# Reading a nanobody interface on a plant U3 snoRNA-associated protein

The surface this nanobody covers is mostly helical, with greasy side chains set among charged and polar ones. It belongs to a flowering-plant protein containing the N-terminal domain of U3 small nucleolar RNA-associated protein 6. Every structure and outcome here comes from computation, and none from an experiment.

Target: MADVVQYRLEKTLIELEDLERKGIFSRAELAEIVKKRRKFEYSLKRPSPLKQDYLTFIDYEKHLHQLRCLRARSIARELKESGTKKRLKKSVSDDAGILRILGIFRLAVMRFKGDIDLWFRYLEFCREHGHGRMKKV

Starting nanobody: QVQLAESGGGLVQPGGSLRLSCSASGGLSSIDIVGWYRQAPGKQRELVASIFTRDSTITNYADSVKGRFTISRDNVEKRVYLEMNNLKPEDTAVYYCNALESVNSYWGQGTQVTVSS

Predicted complex (target, then binder):
């Protein structure tokens, strides 16, 4: 029987391959990302995961998203200054970080339904990045 | 493994200024992002400012500190600074340096900033 955690990690391979192709993360960095995500996913599969397990995972994914955005911006700047026509294209990886964080928040609030602080954190993140996702409207 | 050291915290009156400093054990050459975070008692840790070390013109600030705080890098001393001006009581918190070395995050021990008359 296939491990559910391993199956979920494999579903993100297209996203990760896109990040490598864009030069945003190296193959070694992607291997570390997968290793850390595996540890986080297994911590959430315990019978009684802690609220902190979800928050630590969210923090990790937020840092990855920040780094992705900054490296992408730096690469785009270098392409523009060099005068090449090549541009970074929009792709599935552009939104994947935010969607992943929202998914972890949803799991957290479903586990800790009575935790008002956790619900406020989730809603605040939705407001902040819901506007960001709709920035083109 | 990166070890971070913060300095420059202390007690200051409203309207005053402080300069926080963060240094990394191996220097900044392997660090992509340095950030300053703060945590007031009973509140969540929040981002205050960040800087992309490979292009120090790329910075980010929390709305509550824009125009008052400046993050910068000193290539000679291999440090990142947070200059805090026009300090307010609501800026009182423990301030933490955070560094992203590639996809790995490291935190300093924190330095207390207290704005009180």
């Amino acid at each position: 029987m296939a491990d559910v955690v391993q199956y979920r990690l494999e579903k993100t391979l297209i996203e990760l391959e896109d990040l490598e192709r864009k030069g945003i993360f190296s193959r070694a960095e992607l291997a570390e990302i997968v290793k850390k995500r595996r540890k986080f996913e297994y911590s959430l599969k315990r019978p009684s995961p802690l609220k902190q397990d979800y928050l630590t995972f969210i923090d990790y994914e937020k840092h990855l998203h920040q780094l992705r955005c900054l490296r992408a911006r730096s690469i785009a700047r270098e392409l523009k200054e060099s005068g090449t026509k090549k541009r970074l294209k929009k792709s599935v990886s552009d939104d994947a970080g935010i969607l992943r964080i929202l998914g972890i928040f949803r799991l957290a609030v479903m586990r800790f339904k009575g935790d008002i602080d956790l619900w406020f954190r989730y809603l605040e993140f939705c407001r902040e990045h819901g506007h960001g996702r709709m920035k083109k409207v | 493994q990166v070890q971070l050291a913060e300095s420059g915290g202390g007690l200051v009156q409203p309207g005053g200024s402080l300069r926080l400093s963060c240094s990394a054990s191996g220097g900044l050459s392997s660090i992509d992002i340095v950030g300053w975070y703060r945590q007031a008692p009973g509140k969540q840790r929040e981002l205050v400012a960040s800087i992309f070390t490979r292009d120090s013109t790329i910075t980010n600030y929390a709305d509550s500190v824009k125009g008052r705080f400046t993050i910068s890098r000193d290539n000679v001393e291999k440090r990142v600074y947070l200059e805090m001006n026009n300090l307010k009581p609501e800026d009182t918190a423990v301030y933490y340096c955070n560094a992203l070395e590639s996809v790995n995050s490291y935190w300093g021990q924190g330095t207390q900033v207290t704005v009180s008359s």

Numbering is sequential, with no antibody scheme. Substitutions are always in the binder, and each mutant is compared with the reference, the best design so far.

## L100I

Binder L100, in CDR3, packs against target H63 and L67. How would L100I change the interaction?

It likely wouldn't change it. Isoleucine keeps H63 and loses L67, and its similar size and greasiness probably make it an adequate substitute.

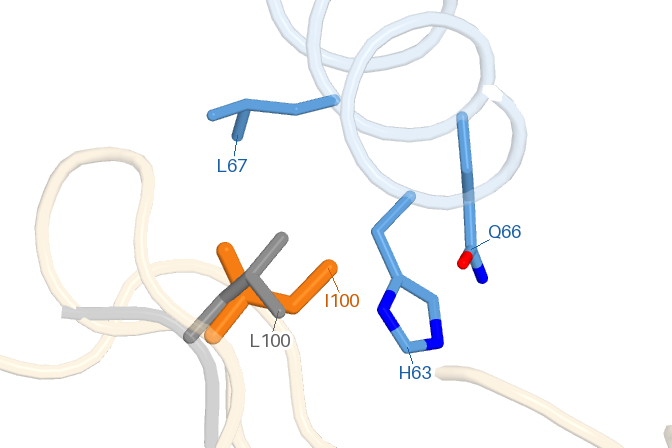
L100I near target H63, Q66 and L67, with the old side chain gray, the new one orange and target residues blue. Here and below, any dashes link polar atoms that lie close in one sampled model; the text follows the consensus of the predictions, so the two can differ.

## F52R

Binder F52, in CDR2, grazes target L70. Does predicted binding rise after F52R?

No, it falls sharply, and no reliable complex emerges. A positive charge is probably unwelcome near target R71, R73 and R77.

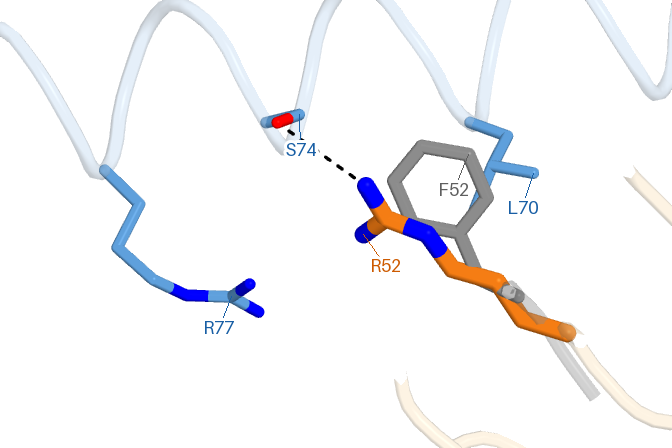
F52R with target L70, S74 and R77.

## S102N

Binder S102, in CDR3, touches and hydrogen-bonds to target E29. Would you expect S102N to improve or spoil binding?

It is predicted to spoil it, leaving the binder's placement uncertain. Asparagine can also donate hydrogen bonds, so its extra bulk may be the trouble.

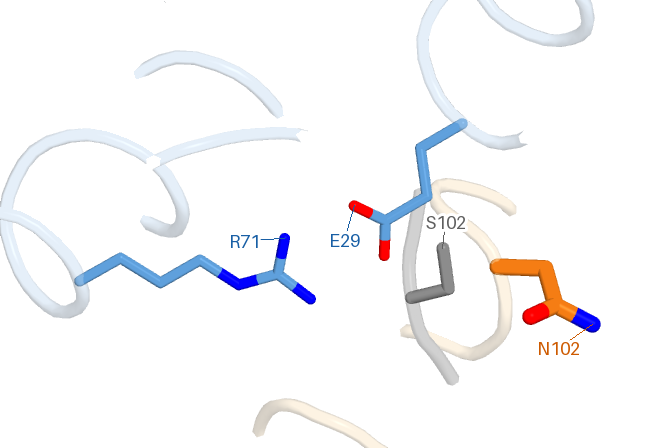
S102N with target E29 and R71.

## I58V/S102I/V103A/N104Q

Binder I58, in CDR2, brushes target L70, R73 and R77. In CDR3, S102 bonds to target E29, N104 bonds to K36, and V103 nestles among F25, E29, E32, I33 and L64. Would I58V/S102I/V103A/N104Q bind better or worse than the reference?

Far worse, by prediction, with no dependable pose. Shrinking V103 plausibly empties a hydrophobic pocket, but any of the substitutions could contribute.

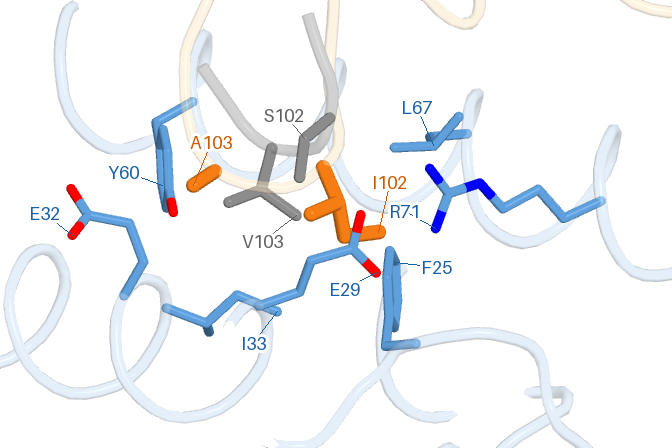
V103A and S102I laid onto the earlier design's pose, near target F25, E29, I33 and L67.

## D32Y

Binder D32, in CDR1, rests on target L67 and forms a salt bridge with R71. What would D32Y do to the interaction?

It would be expected to weaken it greatly, and no convincing complex forms. Losing the charge pair and adding a bulky ring may both hurt.

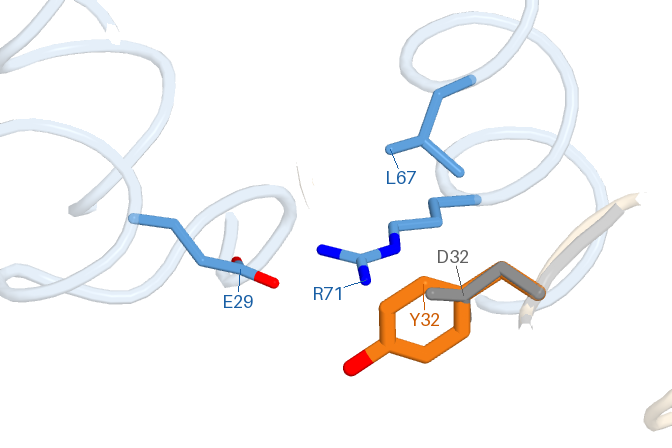
D32Y laid onto the earlier design's pose, with target E29, L67 and R71.

## S105P

Binder S105, in CDR3, hydrogen-bonds to target H63. Does binding rise after S105P?

Yes, predicted binding rises greatly, and this mutant becomes the reference. Proline packs against target Y60 and H63, while binder N98 takes up hydrogen bonding to H63. The ring probably supplies nonpolar surface and stiffens the loop.

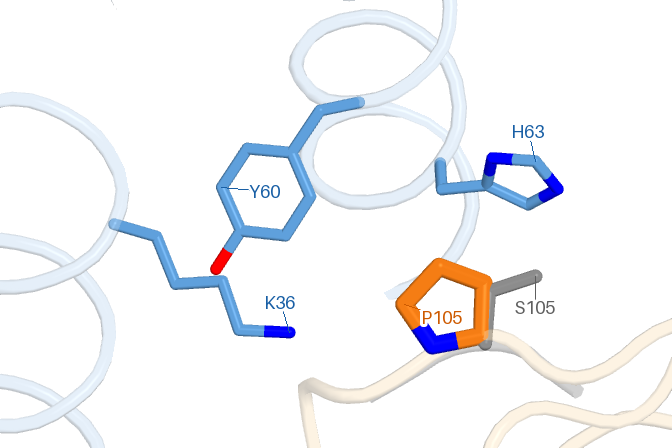
S105P with target K36, Y60 and H63.

## I58V

In the new reference, binder I58 lies against target R73, S74 and R77. Does I58V alone tend to improve or spoil binding?

It tends to spoil it in the model. Valine touches L70 and R73 but gives up S74 and R77, perhaps for lack of reach in this setting.

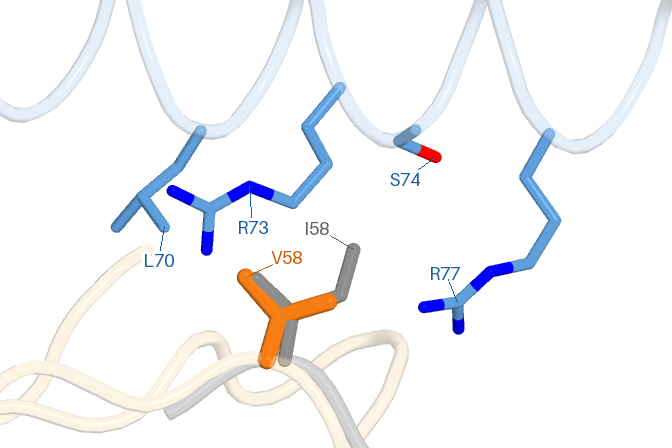
I58V with target L70, R73, S74 and R77.

## F52Y/I58V/L100I/N104T

Binder F52 now packs on target L70, R71 and S74, and I58 on R73, S74 and R77. L100 covers H63 and L67, while N104 touches E32 and bonds to K36. Would F52Y/I58V/L100I/N104T bind better or worse than the reference?

It is predicted to bind better, and all four substitutions are carried forward. Y52 and I100 keep their predecessors' partners, V58 trades R77 for L70, and T104 only skims E32 and K36. Binder D55 gains a hydrogen bond to target S74 and binder Y37 one to Q66, while S102 lets go of E29. A better-seated CDR2 may explain the gain, though this mutant cannot apportion credit.

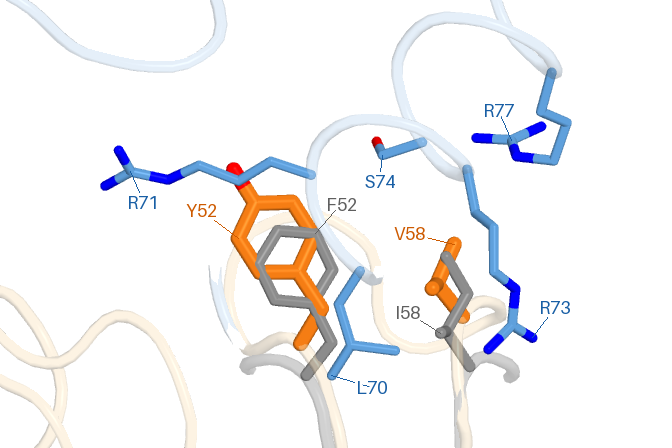
I58V and F52Y with target L70, R71, R73, S74 and R77.

## S50G/T57N/V103S/P105A

In CDR2, binder S50 hydrogen-bonds to target Q66 and T57 to R77. V103 fills its pocket, and P105 meets Y60 and H63. How would S50G/T57N/V103S/P105A change the interaction?

It would weaken it severely, according to the model, which finds no trustworthy pose. Stripping nonpolar bulk from two CDR3 positions is a plausible cause, although the CDR2 changes cannot be excluded.

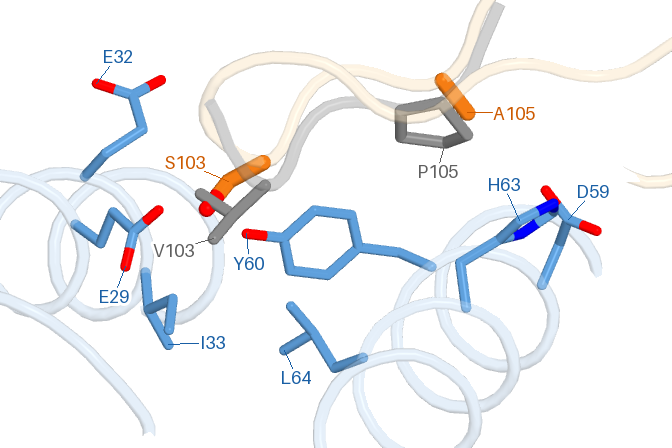
V103S and P105A laid onto the earlier design's pose, near target I33, Y60, H63 and L64.

## V103N

Binder V103 contacts target F25, E29, E32, I33 and L64. Does binding rise after V103N?

No, the prediction drops steeply. Asparagine shifts toward target Y60 and L64 and hydrogen-bonds to their backbone. Binder N98 loses its bond to H63, I100 loses L67, and P105 loses Y60. New hydrogen bonds apparently cannot repay the loss of a snug hydrophobic fit.

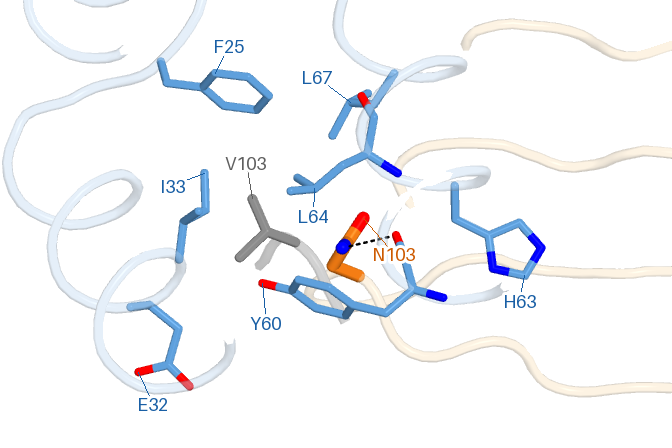
V103N with target F25, I33, Y60 and L64.

## I33L/T53I/T57S/V58Y

Binder I33, in CDR1, packs on target Q66, L67 and L70, while T53 has no lasting contact. T57 bonds to R77, and V58 touches L70, R73 and S74. Should I33L/T53I/T57S/V58Y improve or spoil binding?

It is computed to spoil it. L33 loses L67, I53 finds no steady partner, S57 keeps its bond, and Y58 adds a bond to R77. Binder Y52 and D55 both lose target S74, so the large ring may be displacing its neighbours, though nothing isolates it.

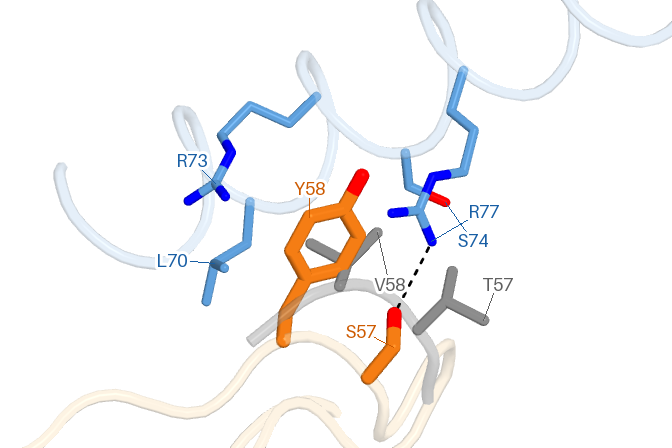
V58Y and T57S with target L70, R73, S74 and R77.

## Y52F

Binder Y52 lies across target L70, R71 and S74. Would Y52F, which removes only the hydroxyl, bind better or worse than the reference?

Much worse, the model predicts. Phenylalanine loses L70 and binder D55 loses its hold on S74, although V103 picks up target L67. The hydroxyl has no evident hydrogen bond to the target, so it may help indirectly by positioning CDR2.

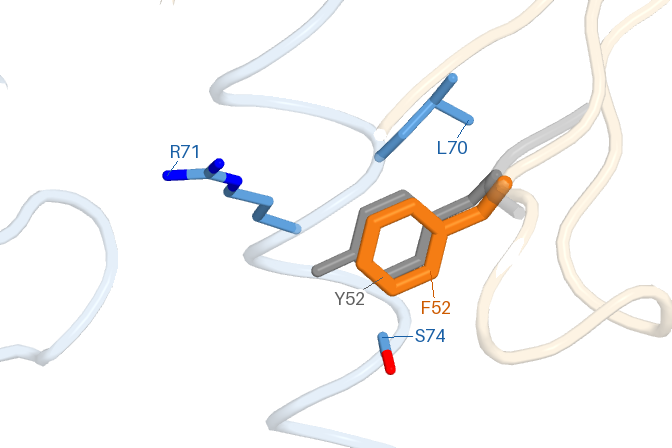
Y52F with target L70, R71 and S74.

## I33V

Binder I33 sits against target Q66, L67 and L70. How would I33V change the interaction?

It would be expected to strengthen it, and this mutant becomes the reference. Valine keeps both leucines but leaves Q66, and binder Y37 loses its bond to Q66 too. Lost contacts do not explain a gain; perhaps the smaller side chain fits more comfortably.

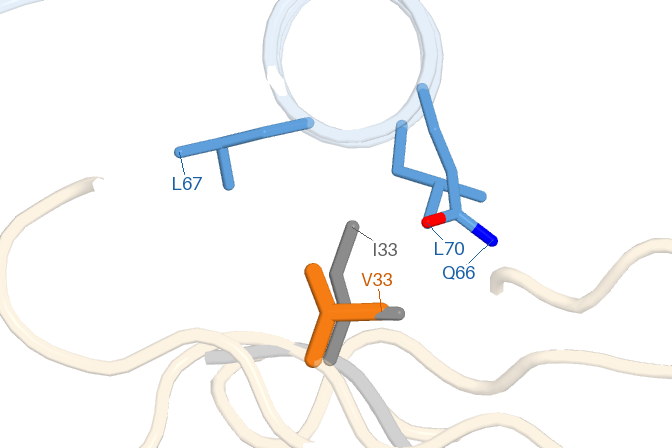
I33V with target Q66, L67 and L70.

## Y52F/D55S/T59V/P105L

Binder Y52 covers target L70, R71 and S74. D55 bonds to S74 and pairs with R77, but lies near the like-charged E78. T59 makes a backbone hydrogen bond with R73, and P105 touches Y60 and H63. Does binding rise after Y52F/D55S/T59V/P105L?

No, predicted binding falls. F52 and L105 keep the same partners, S55 bonds to E78 instead, and V59 loses steady contact. Binder T57 also releases R77, and V33 releases L67. New bonds from binder Q44 to R121 and S102 to E29 apparently cannot offset the loosened CDR2.

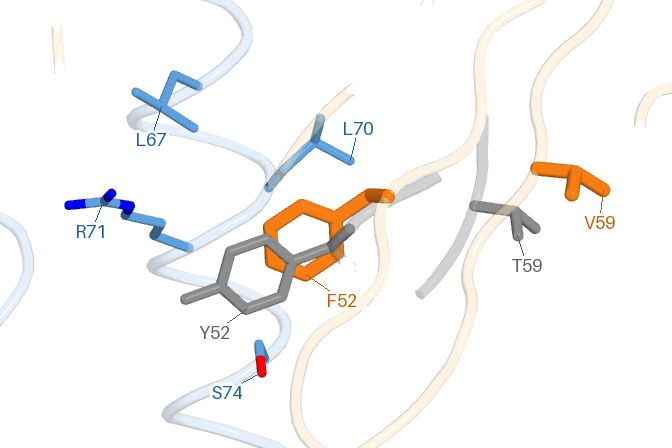
Y52F and T59V with target L67, L70, R71 and S74.

## V33I/V58Y/I100L/P105T

Binder V33 touches target L67 and L70, and V58 touches L70, R73 and S74. I100 meets H63 and L67, and P105 meets Y60 and H63. Is V33I/V58Y/I100L/P105T likely to improve or spoil binding?

It is predicted to spoil it badly. I33 regains Q66 and L100 keeps its partners, but T105 loses Y60. Y58 bonds to R77, while binder Y52 slips off R71 and S74. Undoing the gains at 33 and 105 probably contributes, as may crowding at 58.

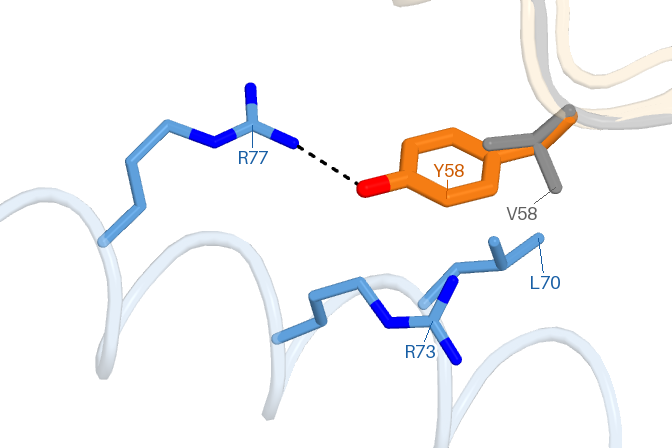
V58Y with target L70, R73 and R77, the old binder laid onto the new pose.

## S50A

Binder S50 hydrogen-bonds to target Q66. Would S50A bind better or worse than the reference?

Neither: the prediction is about the same, and the reference keeps serine. Alanine only brushes Q66 and L70, suggesting that this hydrogen bond is dispensable.

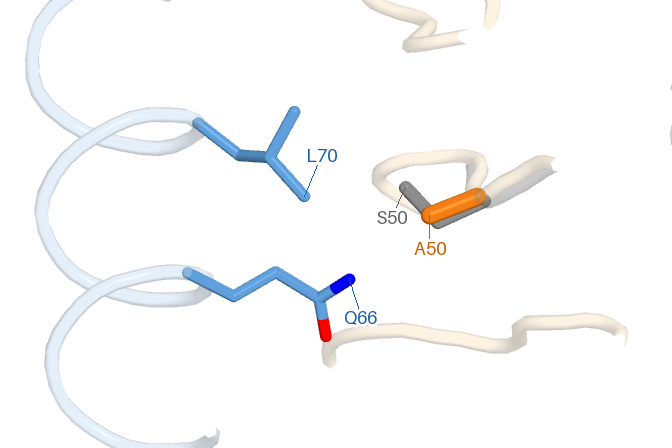
S50A with target Q66 and L70.

## What this target wants

The best design carries I33V/F52Y/I58V/L100I/N104T/S105P. It has a confidently modelled interface and is predicted to bind far better than the start.

Final nanobody: QVQLAESGGGLVQPGGSLRLSCSASGGLSSIDVVGWYRQAPGKQRELVASIYTRDSTVTNYADSVKGRFTISRDNVEKRVYLEMNNLKPEDTAVYYCNAIESVTPYWGQGTQVTVSS

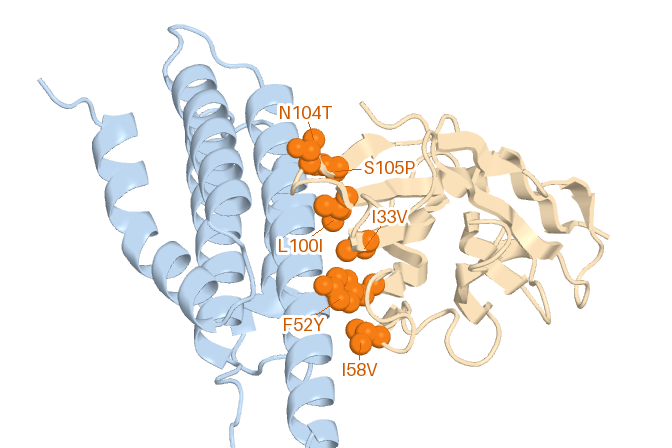
The final complex, with the target pale blue, the binder pale orange and side chains that differ from the start as orange spheres.

The predictions favor compact nonpolar side chains in CDR3: valine at 103 in the pocket formed by target F25, I33 and L64, proline at 105 against Y60 and H63, and leucine or isoleucine at 100. Along the helix running from target L67 to R77, they favor valine at binder 33 and tyrosine at 52. They also favor keeping binder D32 and D55 opposite target R71 and R77, although D55 is never changed alone. Valine at 58 loses by itself and succeeds only in company, while 50 tolerates serine or alanine.

The predictions argue against a polar residue at 103, arginine or a return to phenylalanine at 52, tyrosine at 32, asparagine at 102 and, less certainly, a large ring at 58. On this surface, a new hydrogen bond appears to be worth little if it disturbs the packing around it.